Q: The target is a molluscan protein with a cytosolic fatty-acid binding domain: MAEKFVGHWKLEKSDNFDEYMKSMGVNVILRKVGNSITNYEEIRVDGDNWEIYITSTFKNQTLKFKLGEEIDETTMDGRKCKSTFTFEDNKLIQIQKGIKSGECDSHMARHIEGDDTLICTFRNIQKDIATVRTFKRYTP

The starting binder is a nanobody, numbered sequentially along its chain: EVQLVESGGGVVQPGGSLRLSCVASRILSSSYSMAWYRQTPGNQRDWLATIIGSRYLFYADSVKGRFTVSRDNAKNTVYLQMNSLRPEDTALYYCRDQDDGYWGQGTLVTVSS

Structure prediction before any mutation:
Amino acid sequence: MAEKFVGHWKLEKSDNFDEYMKSMGVNVILRKVGNSITNYEEIRVDGDNWEIYITSTFKNQTLKFKLGEEIDETTMDGRKCKSTFTFEDNKLIQIQKGIKSGECDSHMARHIEGDDTLICTFRNIQKDIATVRTFKRYTP
Amino acid sequence: EVQLVESGGGVVQPGGSLRLSCVASRILSSSYSMAWYRQTPGNQRDWLATIIGSRYLFYADSVKGRFTVSRDNAKNTVYLQMNSLRPEDTALYYCRDQDDGYWGQGTLVTVSS
């Protein structure tokens, strides 16, 4: 089931992304960037070792992780976080913890619908504000 | 469709304890994000606690150290242990499935002398 995540994904739509970013403390300038850019994800899986290459017209980011092992992450908007990824119920689950006092935490779930749709649901845990971002599989 | 049924509310003295239960009508997966909220009349529901999987626990500052969320997946049940209760904890307490957005009916907790 994890192999269904492998491949190239292009952002098709985002629901409530501005409110999610605002809830996470992202300033208005960076939110305008986030709402207007095109995002791509390339996912590679080798057992418990995953790589997610996030590319956009703004910034690129690489997440390399082993399931169950906490990593240091700097988000696209510059927040430093501690993240742990698990694979449960055919979903890739990320718990992203803020490290500064007062920062919120995020529950981030990725799952596949059909063979061609990647659904990313990111939720601010403290404020219960969520975004749903829909990606479609594509061939580069 | 998922039904969530809260129970365990009641009347308790200040400083007392209650344990709330939330039973789900379907099997809760280990990845489900389950939360507790409370509401007083005329106000929005306030988030209190979230449990994700078996290990990730998050609490509002107002209840940290007093409330504990837990789950028993074999029973499709999420719990809220409430200790050191105060009169301001009087509210209708709701369980929520944060993944699918379902709410329970609520269970009333009254803290009064």
């Amino acid at each position: 089931m994890a192999e269904k995540f492998v491949g190239h994904w292009k952002l098709e739509k985002s629901d409530n992304f501005d409110e999610y970013m605002k809830s996470m403390g992202v300033n208005v300038i960076l939110r305008k960037v986030g709402n207007s850019i095109t995002n791509y994800e390339e996912i590679r899986v080798d057992g418990d070792n995953w790589e997610i290459y996030i590319t956009s017209t703004f910034k690129n980011q690489t997440l390399k992780f082993k399931l169950g092992e906490e990593i240091d992450e700097t988000t696209m908007d510059g927040r430093k976080c501690k993240s742990t990824f698990t694979f449960e119920d055919n979903k890739l689950i990320q718990i992203q913890k803020g490290i500064k006092s007062g920062e919120c935490d995020s529950h981030m779930a990725r799952h596949i619908e059909g063979d061609d749709t990647l659904i990313c649901t990111f939720r601010n845990i403290q404020k219960d504000i969520a975004t749903v971002r829909t990606f479609k599989r594509y061939t580069p | 469709e998922v039904q969530l049924v809260e129970s365990g509310g009641g009347v308790v003295q200040p400083g007392g304890s209650l344990r709330l239960s939330c039973v789900a009508s379907r099997i809760l997966s280990s990845s489900y994000s389950m939360a507790w909220y409370r509401q007083t009349p005329g106000n929005q529901r306030d988030w209190l606690a979230t449990i994700i999987g078996s290990r990730y626990l998050f609490y509002a500052d107002s209840v940290k150290g007093r409330f504990t969320v837990s789950r028993d997946n074999a029973k499709n049940t999420v719990y809220l242990q409430m200790n050191s209760l105060r009169p301001e904890d009087t509210a209708l307490y709701y369980c929520r499935d944060q993944d699918d957005g379902y709410w329970g009916q609520g269970t009333l907790v009254t803290v009064s002398s």

Which site are we discussing?

A: A patch of target strands including T84, T86, E88, I93, I95, K97, H107, R123 and D128, with loop residues D89, D105, I125 and Q126. All structures and binding effects here are predicted, not measured. The starting nanobody, our first parent, cannot be placed reliably on the target.

Q: Does Y56L+F58L, in the binder's CDR2, impair binding?

A: Yes, predicted binding is impaired. Both aromatic rings give way to leucine, but neither parent nor mutant has a dependable pose, so contacts cannot explain it.

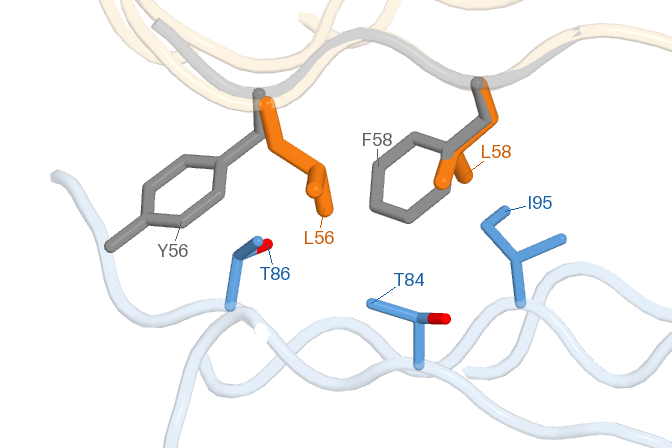
Y56L+F58L near target T84, T86 and I95, with the old binder overlaid on the new pose, old side chains gray, new ones orange and target residues blue. These views use one predicted model apiece and draw its polar contacts as dashes; the description keeps to bonds found in a majority of the models.

Q: Is S33T+I52V predicted to be the better binder?

A: No, predicted worse. CDR1 gains a methyl group, CDR2 loses one, and the placement remains uncertain.

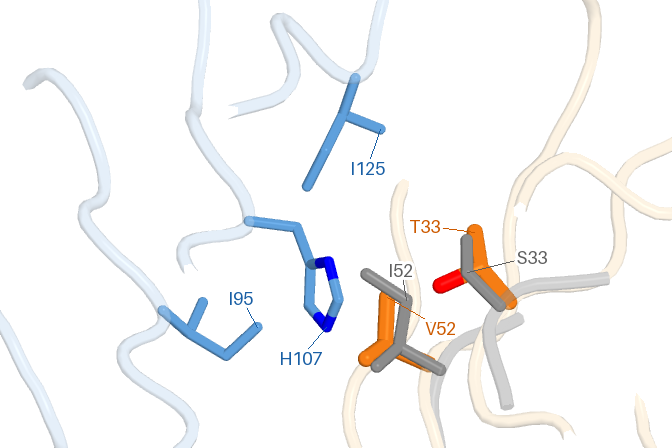
S33T+I52V with target I95, H107 and I125.

Q: Is S29L+Q98E deleterious?

A: Yes, it is predicted to be. It adds a hydrophobic side chain to CDR1 and a negative charge to CDR3, without settling the binder anywhere.

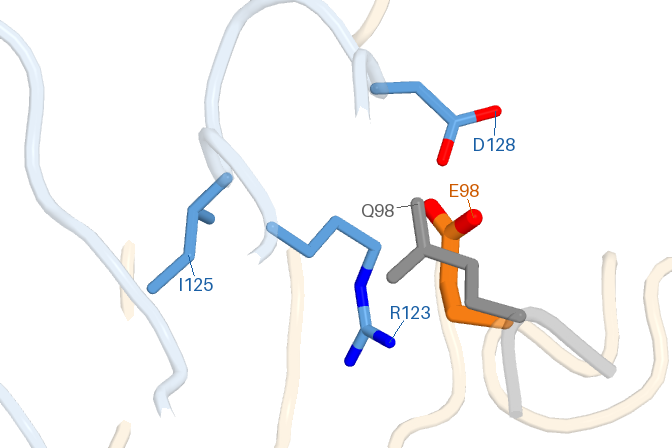
Q98E with target R123, I125 and D128.

Q: Does S31R+T50S weaken binding?

A: Yes, in the prediction. CDR1 gains a long, positive side chain and CDR2 sheds a methyl, but there is no trustworthy interface to interpret.

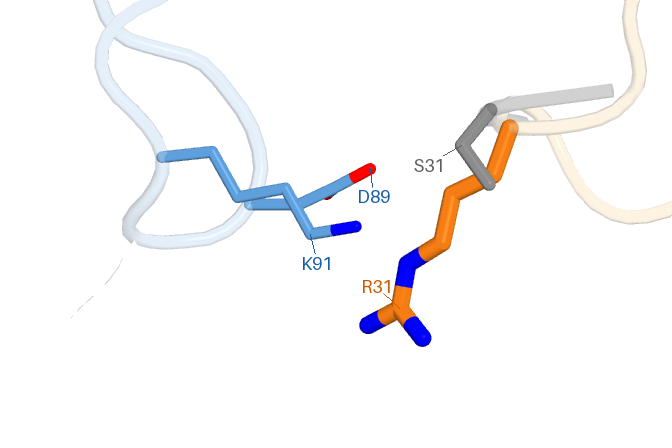
S31R near target D89 and K91, with the old binder overlaid on the new pose.

Q: Is S31I+I52P expected to bind better?

A: No, worse. Isoleucine removes a hydroxyl from CDR1 and proline constrains the CDR2 backbone. The pose stays unresolved.

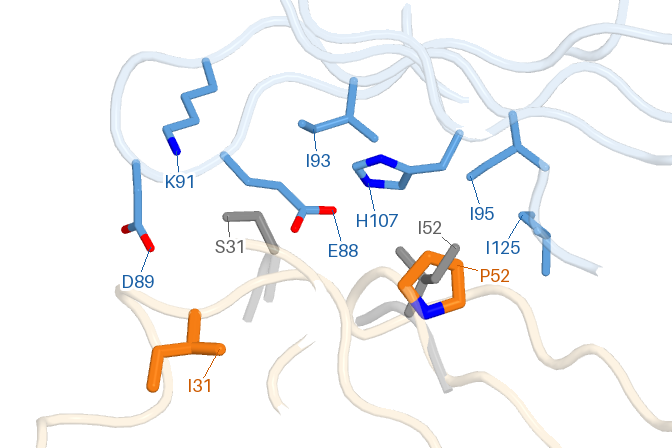
S31I+I52P with target residues including D89, I93, I95 and H107.

Q: Is T50A+F58H harmful to binding?

A: Yes, predicted harmful. These CDR2 mutations shorten one side chain and make a ring more polar, with no credible contacts to show why that matters.

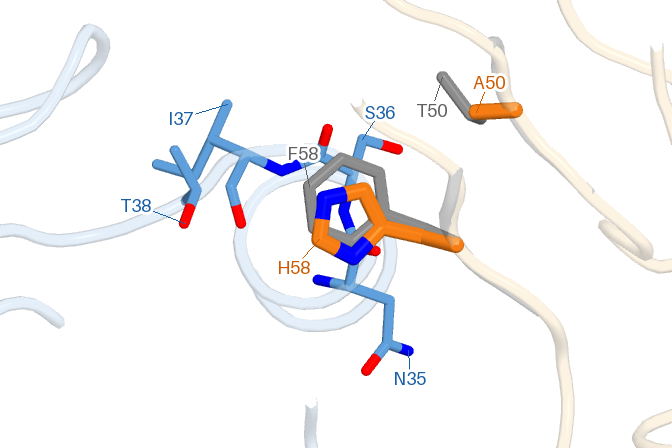
T50A+F58H near target N35, S36, I37 and T38, with the old binder overlaid on the new pose.

Q: Does S30L+S31I impair binding?

A: Yes, modelled binding suffers. Replacing neighbouring CDR1 serines with greasy residues still yields no clear docking position.

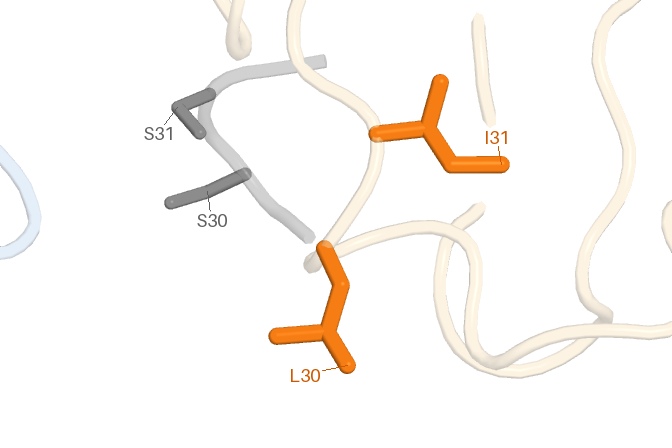
S30L+S31I, with the old binder overlaid on the new pose and no target residue close enough to draw.

Q: Is I52L+Y56I predicted to bind better?

A: No, predicted worse. CDR2 gets a reshaped aliphatic side chain and loses a ring, again without a reliable pose. The starting sequence remains the parent.

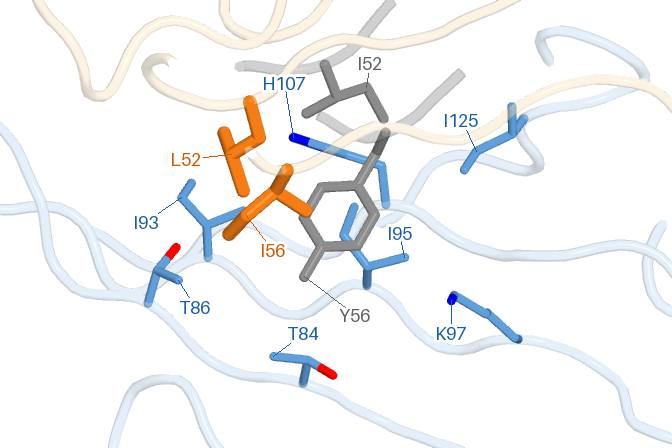
I52L+Y56I with target residues including T84, T86, I95 and H107.

Q: Is Y32G+F58T deleterious?

A: No, it is predicted to be highly advantageous, and becomes the parent. The binder now has a credible pose, although G32 in CDR1 makes no consistent contact and T58 only grazes target I125 and Q126. Removing the tyrosine may relieve crowding or let CDR1 bend differently, but neither mutation is tested alone.

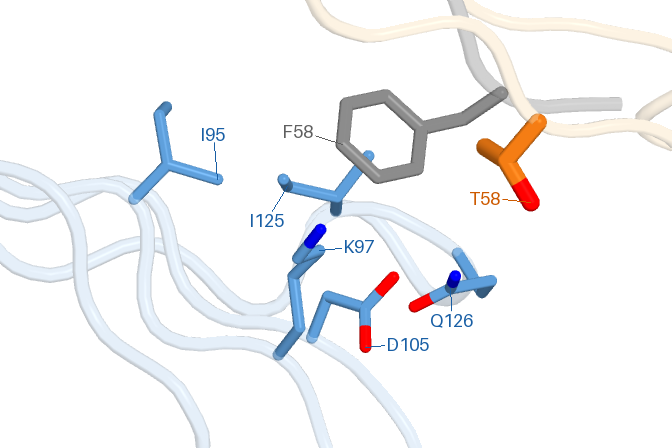
F58T with target I95, K97, D105, I125 and Q126.

Q: Does S30R+S33G, in CDR1, impair binding?

A: No, it greatly improves predicted binding, and both mutations carry forward. Binder S30 loses its hydrogen bond to target E88, and R30 only brushes E88 and D89. Position 33 has no persistent contact before or after.

The gains appear at the binder's unchanged S31. It trades a hydrogen bond to E88 for one to D89, rests against I93 and makes a backbone hydrogen bond to H107. The pair of mutations seems to reseat the loop.

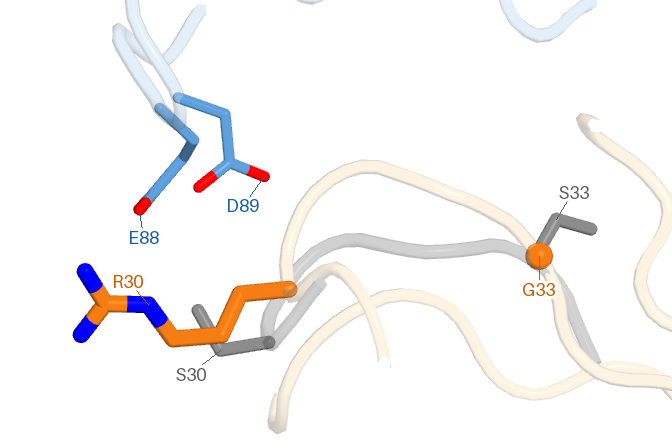
S30R+S33G with target E88 and D89.

Q: Is T58F+Q98D predicted to be the better binder?

A: No, predicted comparable, so the parent stays. Binder T58 hydrogen-bonds to target Q126 in the parent, whereas F58 lies against K97, D105 and I125. Binder R30 and S31 gain contacts with D89, but Y56 loses its hold on K97 and D105.

In CDR3, D98 keeps the backbone hydrogen bond to target R123 but loses Q98's bond to the I125 backbone. It also puts a negative charge near target D128, while binder R96 approaches the like-charged R123. Gains and losses may cancel.

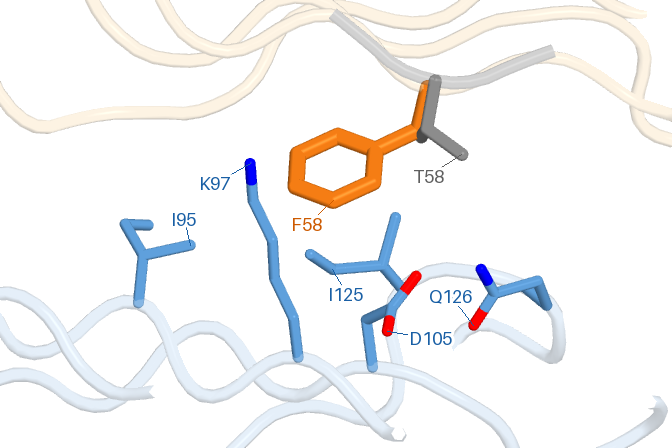
T58F with target I95, K97, D105, I125 and Q126.

Q: Is Y56F+T58F deleterious?

A: No, it is predicted to be advantageous, giving a new parent. Binder Y56 contacts target I95, K97, D105 and I125, and hydrogen-bonds to D105. F56, lacking the hydroxyl, sits instead against T84, T86 and I95. F58 gives up threonine's bond to Q126 and covers the patch that Y56 vacates.

Together the rings span more of the target, plausibly suiting its isoleucines and threonine methyl groups. Binder R30 and S31 also gain contacts with D89, while Q98 loses its bond to the I125 backbone.

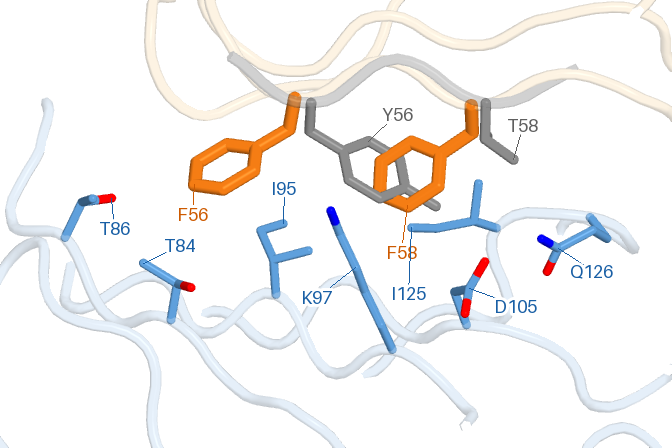
Y56F+T58F with target residues including T84, T86, I95, K97 and I125.

Q: Does S29Y+F56Y impair binding?

A: Yes, predicted binding is impaired. Binder Y29 leans on target D89, which serine only skims, but Y56 keeps I95 while losing T84 and T86. The hydroxyl may fit poorly with F58 alongside, although Y29 could share the blame.

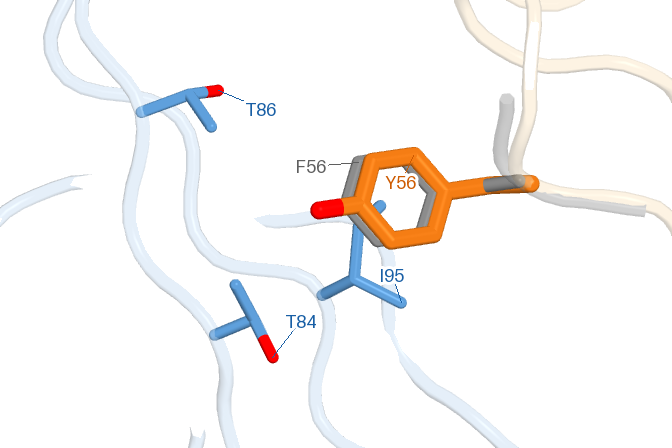
F56Y with target T84, T86 and I95.

Q: Is R30P+Q98R expected to bind better?

A: No, far worse. In the current parent, binder R30 forms a salt bridge with target E88 and a backbone hydrogen bond to D89. Proline, with neither a charge nor a backbone NH, loses both, and S31 loses its backbone bond to H107.

Binder R98 keeps the backbone bond to target R123, adds packing with R123 and I125, and forms a salt bridge with D128. However, it brings positive charge close to R123. Either that repulsion or the disturbed CDR1 could be responsible.

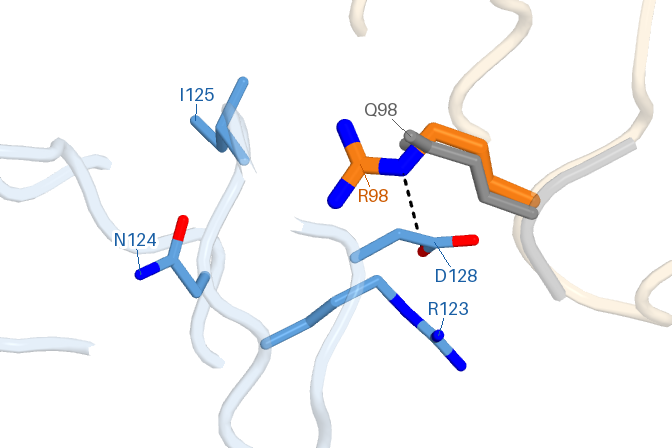
Q98R with target R123, N124, I125 and D128.

Q: Is G32K+F56L deleterious?

A: Yes, severely so in the prediction, and the pose becomes unreliable. The parent's G32 lies just within reach of target H107, so lysine may not fit, consistent with the unplaced designs carrying tyrosine there. Leucine may also cover T84, T86 and I95 less well than F56.

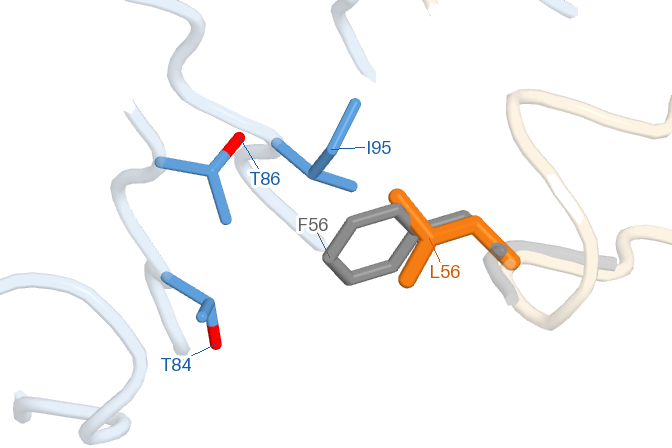
F56L with target T84, T86 and I95.

Q: Does R30L+S31D impair binding?

A: Yes, predicted binding falls sharply. Binder L30 loses the E88 salt bridge and the backbone bond to D89. D31 keeps the I93 contact and the backbone bond to H107, and gains a salt bridge with target K91. But it loses serine's hydrogen bonds to D89 and sets a negative charge beside it. Swapping positive for negative charge probably suits this acidic edge poorly.

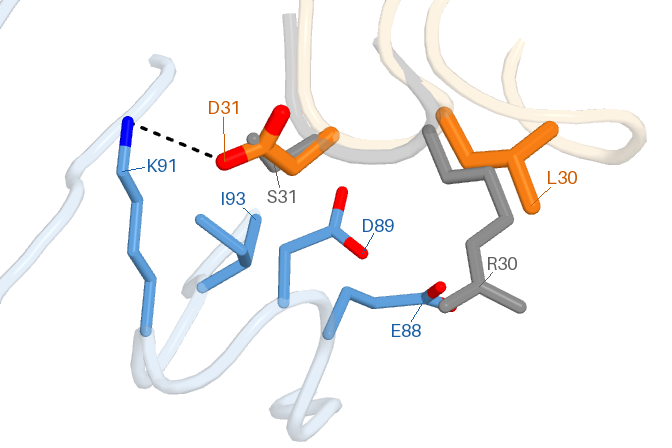
R30L+S31D with target E88, D89, K91 and I93.

Q: Which design comes out best overall?

A: The one carrying S30R+Y32G+S33G+Y56F, with position 58 back at phenylalanine. It has a confidently modelled interface and is predicted to bind far better than the start: EVQLVESGGGVVQPGGSLRLSCVASRILSRSGGMAWYRQTPGNQRDWLATIIGSRFLFYADSVKGRFTVSRDNAKNTVYLQMNSLRPEDTALYYCRDQDDGYWGQGTLVTVSS

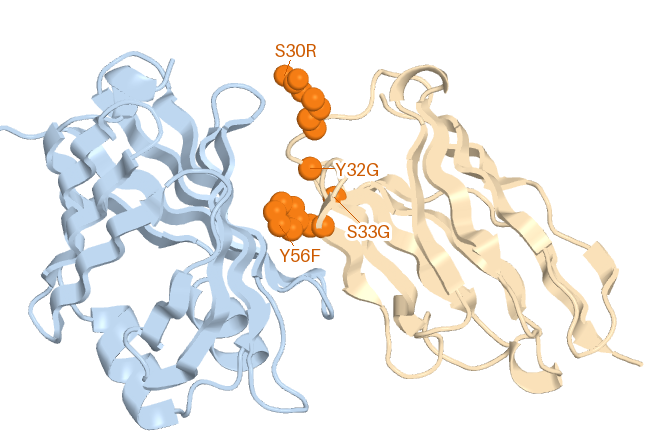
The final complex, with the target pale blue, the binder pale orange and side chains that differ from the start as orange spheres.

Q: What does this target want from a binder?

A: In CDR1, the predictions favor arginine at 30 for target E88, a small hydrogen-bonding serine at 31 for D89, and glycines at 32 and 33, probably for room or flexibility. In CDR2, they favor phenylalanines at 56 and 58, spanning T84, T86, I95, K97, D105 and I125. Binder I52 adds hydrophobic contact with I95, H107 and I125, while T50 meets I125 and framework W47 meets Q126. In CDR3, R96 pairs with target D128, and neutral Q98 suits a spot between the opposite charges of R123 and D128.

The predictions argue against losing the positive charge at 30, an acid at 31, bulk at 32, and leucine at 56 or tyrosine there beside F58. Neither charge at 98 shows a benefit. Since the mutations come in pairs, these single-position preferences remain inferences.